The target, a histone from a Micrarchaeota archaeon: MFDIDGFFRNAGAPRVTEDASRKLAEVLEDDAKDILTRARVYAKHAGRKGISKKDVVLAAKHVTPNH

The starting binder: SDDDDDVPVENLREVLEAFGELGVARASGEDRPLAERAARRLLDDLDDDDDDEDDERKLMKFANFPTFTRRASSPNASPEVRAAFRAFLAALRQ

Co-folded model of the target and the binder:
Amino acid sequence: MFDIDGFFRNAGAPRVTEDASRKLAEVLEDDAKDILTRARVYAKHAGRKGISKKDVVLAAKHVTPNH
Amino acid sequence: SDDDDDVPVENLREVLEAFGELGVARASGEDRPLAERAARRLLDDLDDDDDDEDDERKLMKFANFPTFTRRASSPNASPEVRAAFRAFLAALRQ
């Protein structure tokens, strides 16, 4: 699990409330998982064993909470 | 047999650098130089943290940069998200 609270605290963002920080961390983690899941699918469709740069760039273009 | 829990990569550093570039590309024009510093700082921290940290954890950490930048640069961004992003960029100045 990615520690978004630690990320904000280490980056010196003390004005973010704890609730907002937690909610943002959840959203960012879900987005990151979606990118990597999509990139994995793209690599498999191309017949590759692993994710490449092209896969993450393409996946990132489609990352939104949408359908 | 390839596990669904794994996120294999052909070249970890190349993918991490790509996430940094995506975060920079998504930054607004005036924030872009600071976003470039942020991306470089993330890669420098990776070099300093060269322990047994899991590749998946590294990928998740770096993937959050372009998603953070996108949400902070969006017209729909809340004031809290924008403030957090600006504070993040400012903290990377020295």

The site runs along the target's helices, from Phe7 and Phe8 past Leu28, Asp31 and Leu36 to Val56, and includes the loop around Ile51. The binder meets it with its N-terminal loop and helices 1, 3 and 4. All structures and shifts in binding here are predictions, not measurements.

What does R71W do in binder helix 3? Computed binding goes down sharply. Arg71 lies against the target's Val27 and forms a salt bridge with Asp31, whereas the mutant has no reliable pose. Tryptophan's bulk and lack of charge may both be responsible.

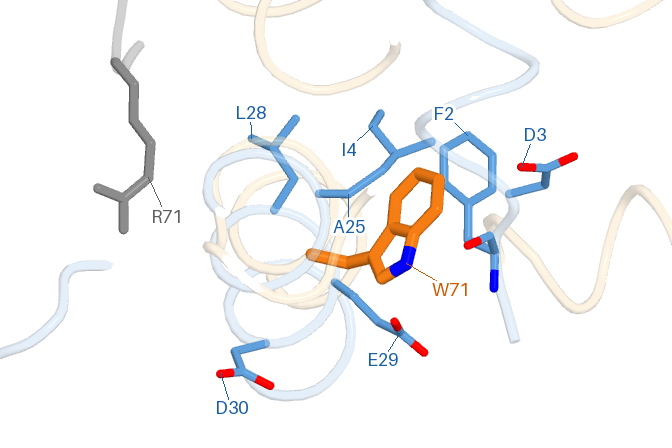
R71W laid onto the earlier pose near target Leu28 and Glu29, with the old side chain gray, the new one orange and target residues blue. Dashes in these pictures mark polar contacts in a single prediction; only those that persist from model to model count as bonds in the text.

How does T67V fare in the same helix? Predicted affinity is higher, and it becomes the baseline. Thr67 touches the target's Asp31, while valine also reaches Leu28 and Thr64. Replacing a hydroxyl with a methyl probably suits the nonpolar Leu28. Binder Arg26 also gains hydrogen bonds to target Thr64.

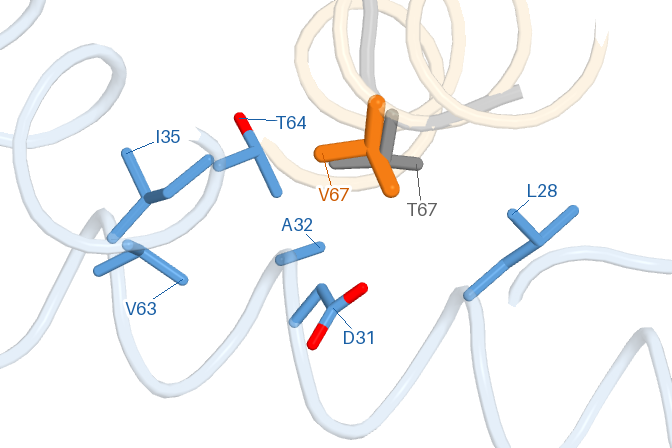
T67V among target Leu28, Asp31 and Thr64.

What follows from A84W in helix 4? The mutant is far less likely to bind, by the model. Ala84 rests against the target's Phe8, and with tryptophan no dependable pose emerges, suggesting too little room for a large ring.

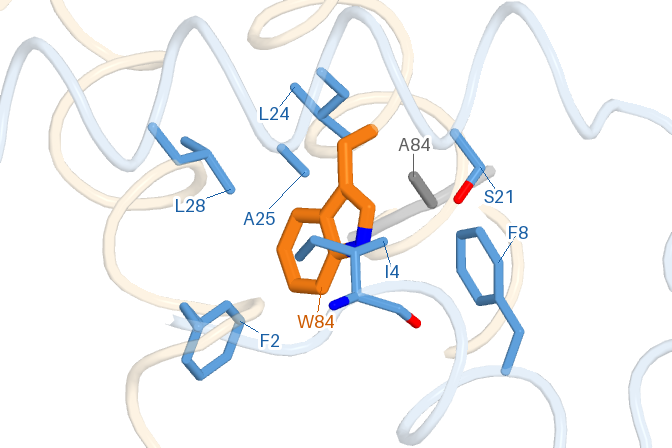
A84W laid onto the earlier pose near target Phe8 and Leu24.

What about E10Y in the N-terminal loop with E14N in helix 1? The pair is predicted to destabilize the complex greatly. Glu10 touches the target's Gly50 and pairs backbones with Ile51, while Glu14 lies against Lys53. Losing acids beside this basic region may hurt, but the pose is uncertain and neither change is isolated.

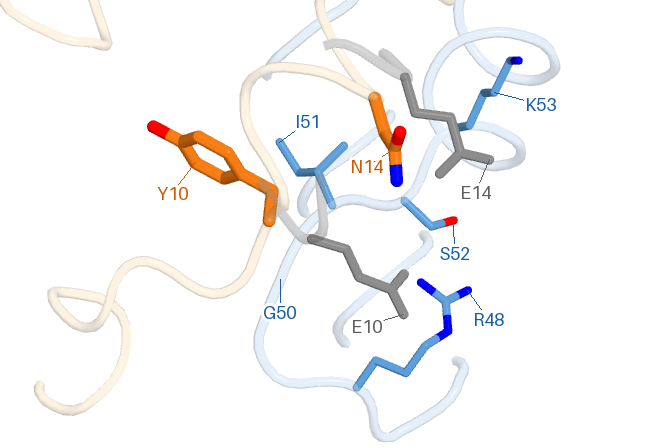
E10Y and E14N by target Gly50, Ile51 and Lys53.

How do R26H in helix 1 and A87S in helix 4 compare with the baseline? Predicted affinity is about the same, so neither is kept. His26 loses arginine's hydrogen bonds to the target's Ala60, Thr64 and Asn66, and residue 87 moves from target Phe8 to Phe7 and Ala13. Those bonds may be dispensable, or offset by new packing.

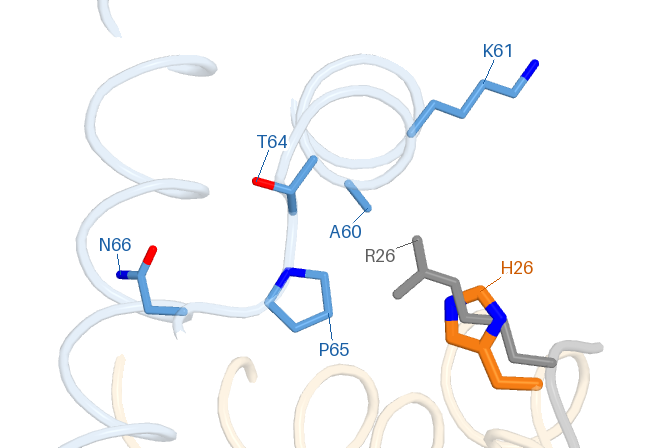
R26H near target Ala60, Thr64 and Asn66.

What is the effect of D4E in the N-terminal loop? Computed binding holds level, and the baseline stays. Asp4 only grazes the target's Arg40, and the longer glutamate finds no lasting partner, so neither acid seems to contribute much.

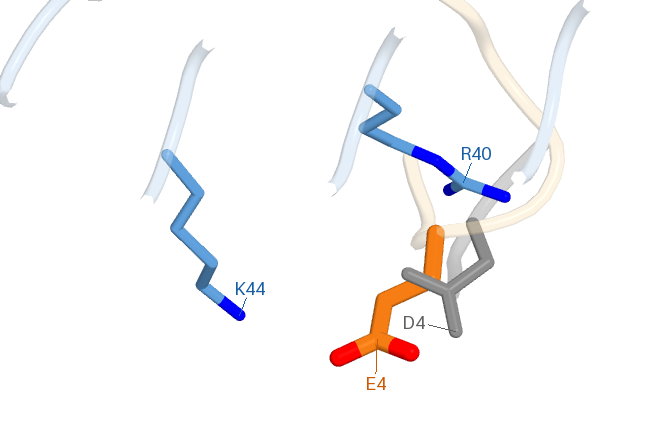
D4E near target Arg40 and Lys44.

What happens when L22Y in helix 1 joins M60F in helix 3? The mutant is predicted to bind far more weakly. Leu22 hardly reaches the target's Ala60, but Met60 nestles among Glu29, Ala32, Lys33 and Leu36. A rigid ring may fit there worse than flexible methionine, though without a trustworthy pose either change could be responsible.

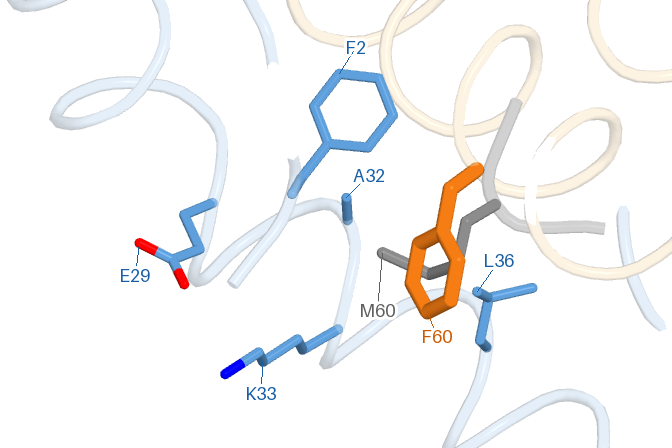
M60F among target Glu29, Ala32, Lys33 and Leu36.

Where does the loop change V9F, paired with R71Y, lead? Predicted affinity is lower. Phe9 loses valine's faint contact with the target's Gly50 and Ile51. Tyr71 still touches target Val27, but offers Asp31 a hydrogen bond in place of a salt bridge. The missing charge is a plausible cause, though V9F may contribute.

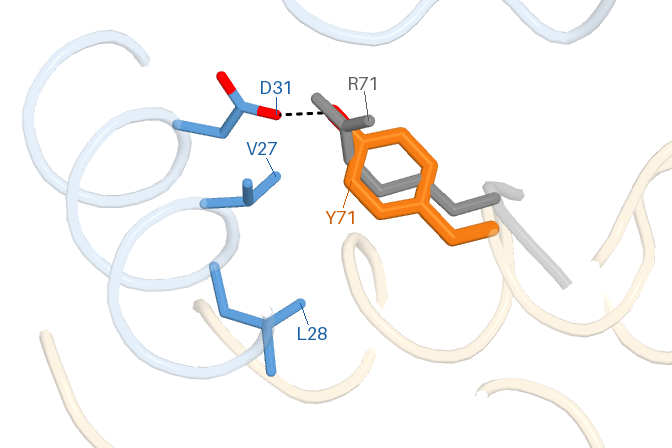
R71Y beside target Val27 and Asp31.

What comes of N64F in helix 3 with F88H in helix 4? The mutant is about as likely to bind, by the model, and is not kept. Phe64 adds the target's Ile4 to asparagine's contacts with Phe2 and Leu28. His88 retains target Phe7 but loses Phe2, so a gain and a loss may cancel.

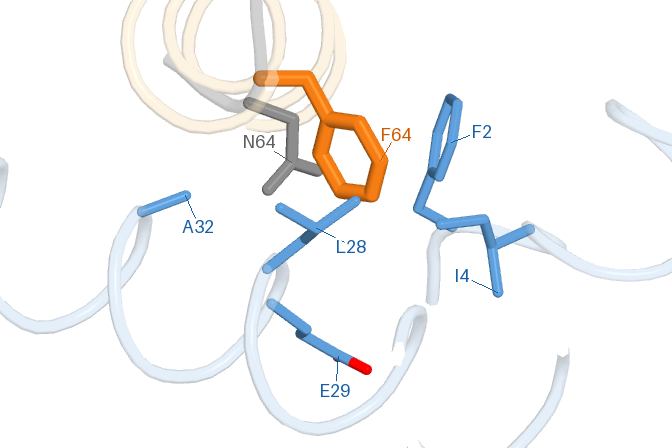
N64F near target Phe2, Ile4 and Leu28.

And D4L with F88Y? Computed binding goes up, and both changes enter the baseline. Leu4 trades aspartate's marginal contact with the target's Arg40 for packing against Lys33 and Leu36. Tyr88, like phenylalanine, touches target Phe2 and Phe7. Leucine's new nonpolar contact is an attractive explanation, but this pair cannot separate the effects.

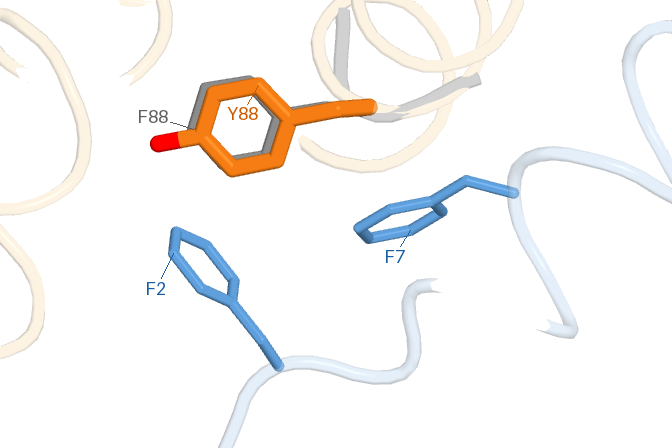
F88Y by target Phe2 and Phe7, with the old binder laid onto the new pose.

How does P8E in the loop fare alongside V81L in helix 4? The mutant is predicted to bind more tightly and becomes the baseline. Residue 8 keeps its backbone hydrogen bond to the target's Ile51, and residue 81 stays against Leu24. Binder Asp3 gains a backbone hydrogen bond to target Arg40. Glutamate may suit nearby target Lys49, or leucine may fill space better.

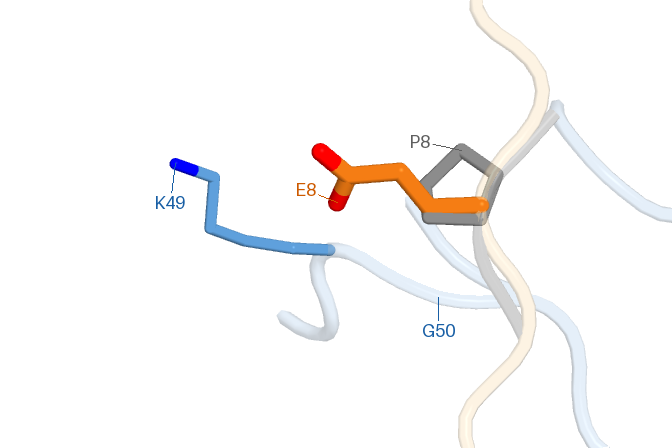
P8E beside target Lys49 and Gly50.

What do V9S and R71N do together? They are predicted to destabilize the complex. Ser9 has no stable contact, and short, neutral Asn71 only brushes the target's Asp31, losing the salt bridge and the packing on Val27 and Leu28. The pose shifts, and binder Glu8 loses its backbone bond to target Ile51. This again suggests a role for Arg71, with V9S unresolved.

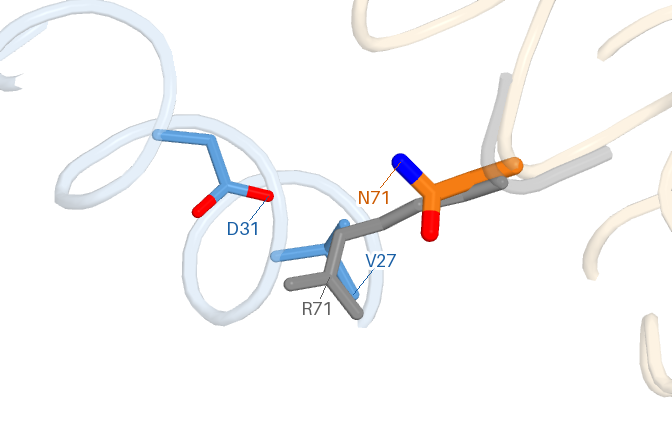
R71N near target Val27 and Asp31, with the old binder laid onto the new pose.

What about R70K in helix 3 with A84V? The mutant is less likely to bind, by the model. Arg70 hydrogen-bonds to the backbone of the target's Pro65 and touches His67, whereas lysine only lies against Thr64. Val84 keeps target Phe8 but loses Phe7. The lost bond or crowding at 84 could each account for this.

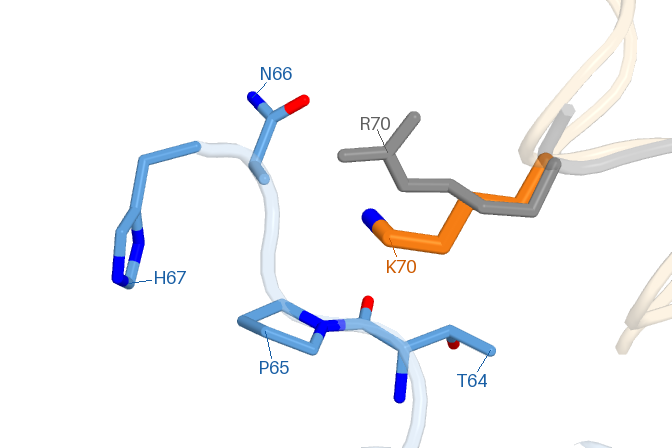
R70K along target Thr64, Pro65 and His67.

What happens with L4D and E8P, which restore two starting residues? Predicted affinity is lower. Asp4 gives up leucine's packing on the target's Lys33 and Leu36 for a glancing contact with Arg40, while Pro8 preserves the backbone bond to Ile51. At least one of binder Leu4 and Glu8 therefore appears to help.

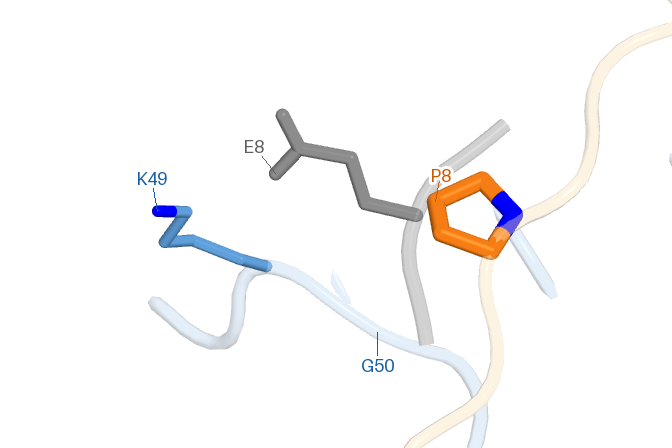
E8P beside target Lys49 and Gly50.

How does the complex respond to V15A in helix 1 with L59F in helix 3? Computed binding goes down steeply, with no credible pose. In the baseline, Val15 sits against the target's Ser52 and Val56, and Leu59 against Leu36. Shrinking one could leave a gap, and enlarging the other could cause crowding.

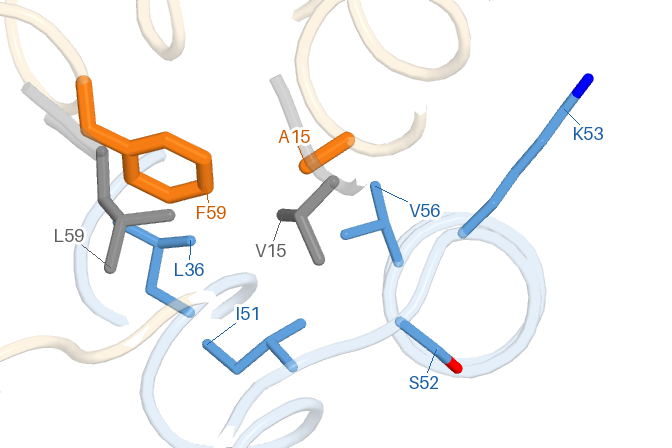
V15A and L59F near target Leu36, Ser52 and Val56.

What does L59V do alone? The mutant is predicted to bind more weakly. Valine still touches the target's Leu36, so the contacts offer no clear explanation. Its shorter, branched side chain may fit less snugly or favor the helix less.

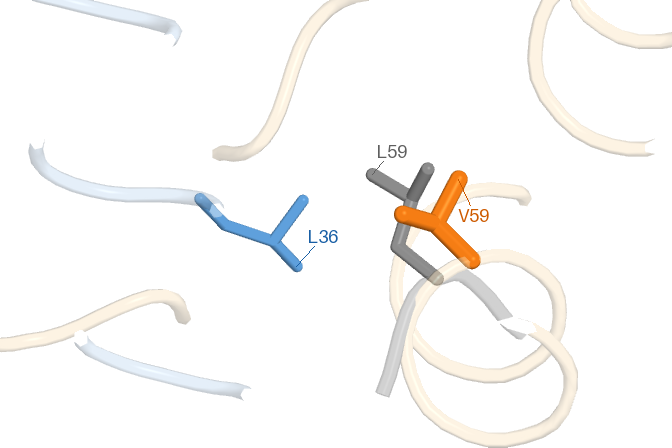
L59V against target Leu36.

What is the result of V7L in the N-terminal loop? Predicted affinity is essentially unchanged, and the baseline stands. Leucine keeps valine's contact with the target's Arg40 and adds Leu36 and Ile51, so extra packing does not always bring a computed gain.

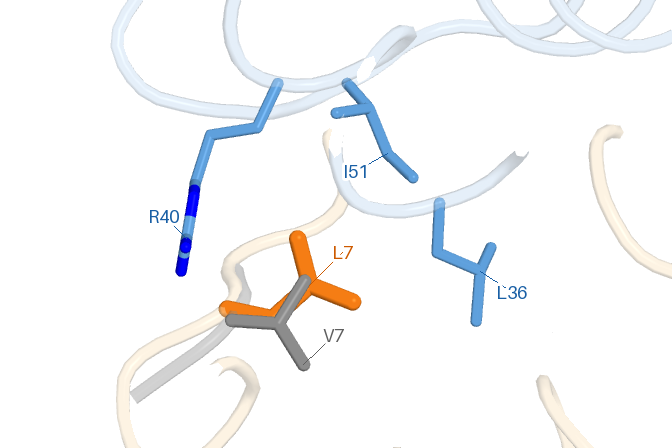
V7L among target Leu36, Arg40 and Ile51.

How does the loop change D5A fare with N64H? The pair is predicted to stabilize the complex and is kept. Residue 5 has no persistent target contact in either form. Asn64 touches the target's Phe2, while histidine lies against Leu28 and Glu29 and hydrogen-bonds to Glu29. A polar ring plausibly suits this mixed surface, though D5A may also contribute.

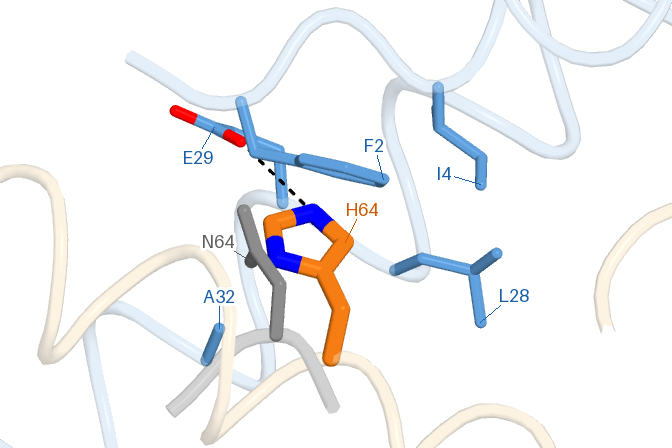
N64H near target Phe2, Leu28 and Glu29.

The best design carries D4L, D5A, P8E, N64H, T67V, V81L and F88Y, and is predicted to bind far more tightly than the start: SDDLADVEVENLREVLEAFGELGVARASGEDRPLAERAARRLLDDLDDDDDDEDDERKLMKFAHFPVFTRRASSPNASPELRAAFRAYLAALRQ

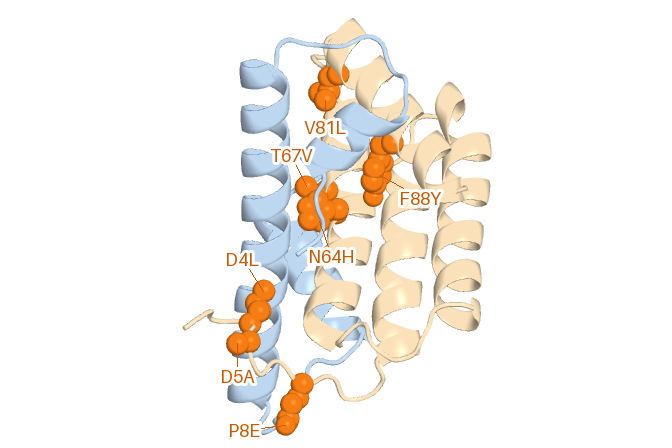
The final complex, with the target pale blue, the binder pale orange and side chains that differ from the start as orange spheres.

What does this target want from a binder? The predictions favor a largely nonpolar helix 3, with Leu59 and Met60 on the target's Leu36, and Val67 and Phe68 on its Leu28. Valine at 67 is the only gain traced to a single change. Polar partners complete this face: binder Arg71 pairs with target Asp31, His64 with Glu29, and Arg70 with the Pro65 backbone.

In the N-terminal loop, the predictions favor leucine at 4 against target Lys33 and Leu36, glutamate at 8 in a salt bridge with Lys49, and backbone bonds from binder residues 8 and 10 to Ile51. Binder Val15 and Phe19 cover target Val56, Leu81 meets Leu24, and Tyr88 meets Phe7, though their individual contributions are untested.

The predictions argue against replacing binder Arg71 with a neutral residue, enlarging Ala84 or shortening Leu59. Aromatic rings at binder positions 10, 22, 59 and 60 also warrant caution, although each appears only alongside another change.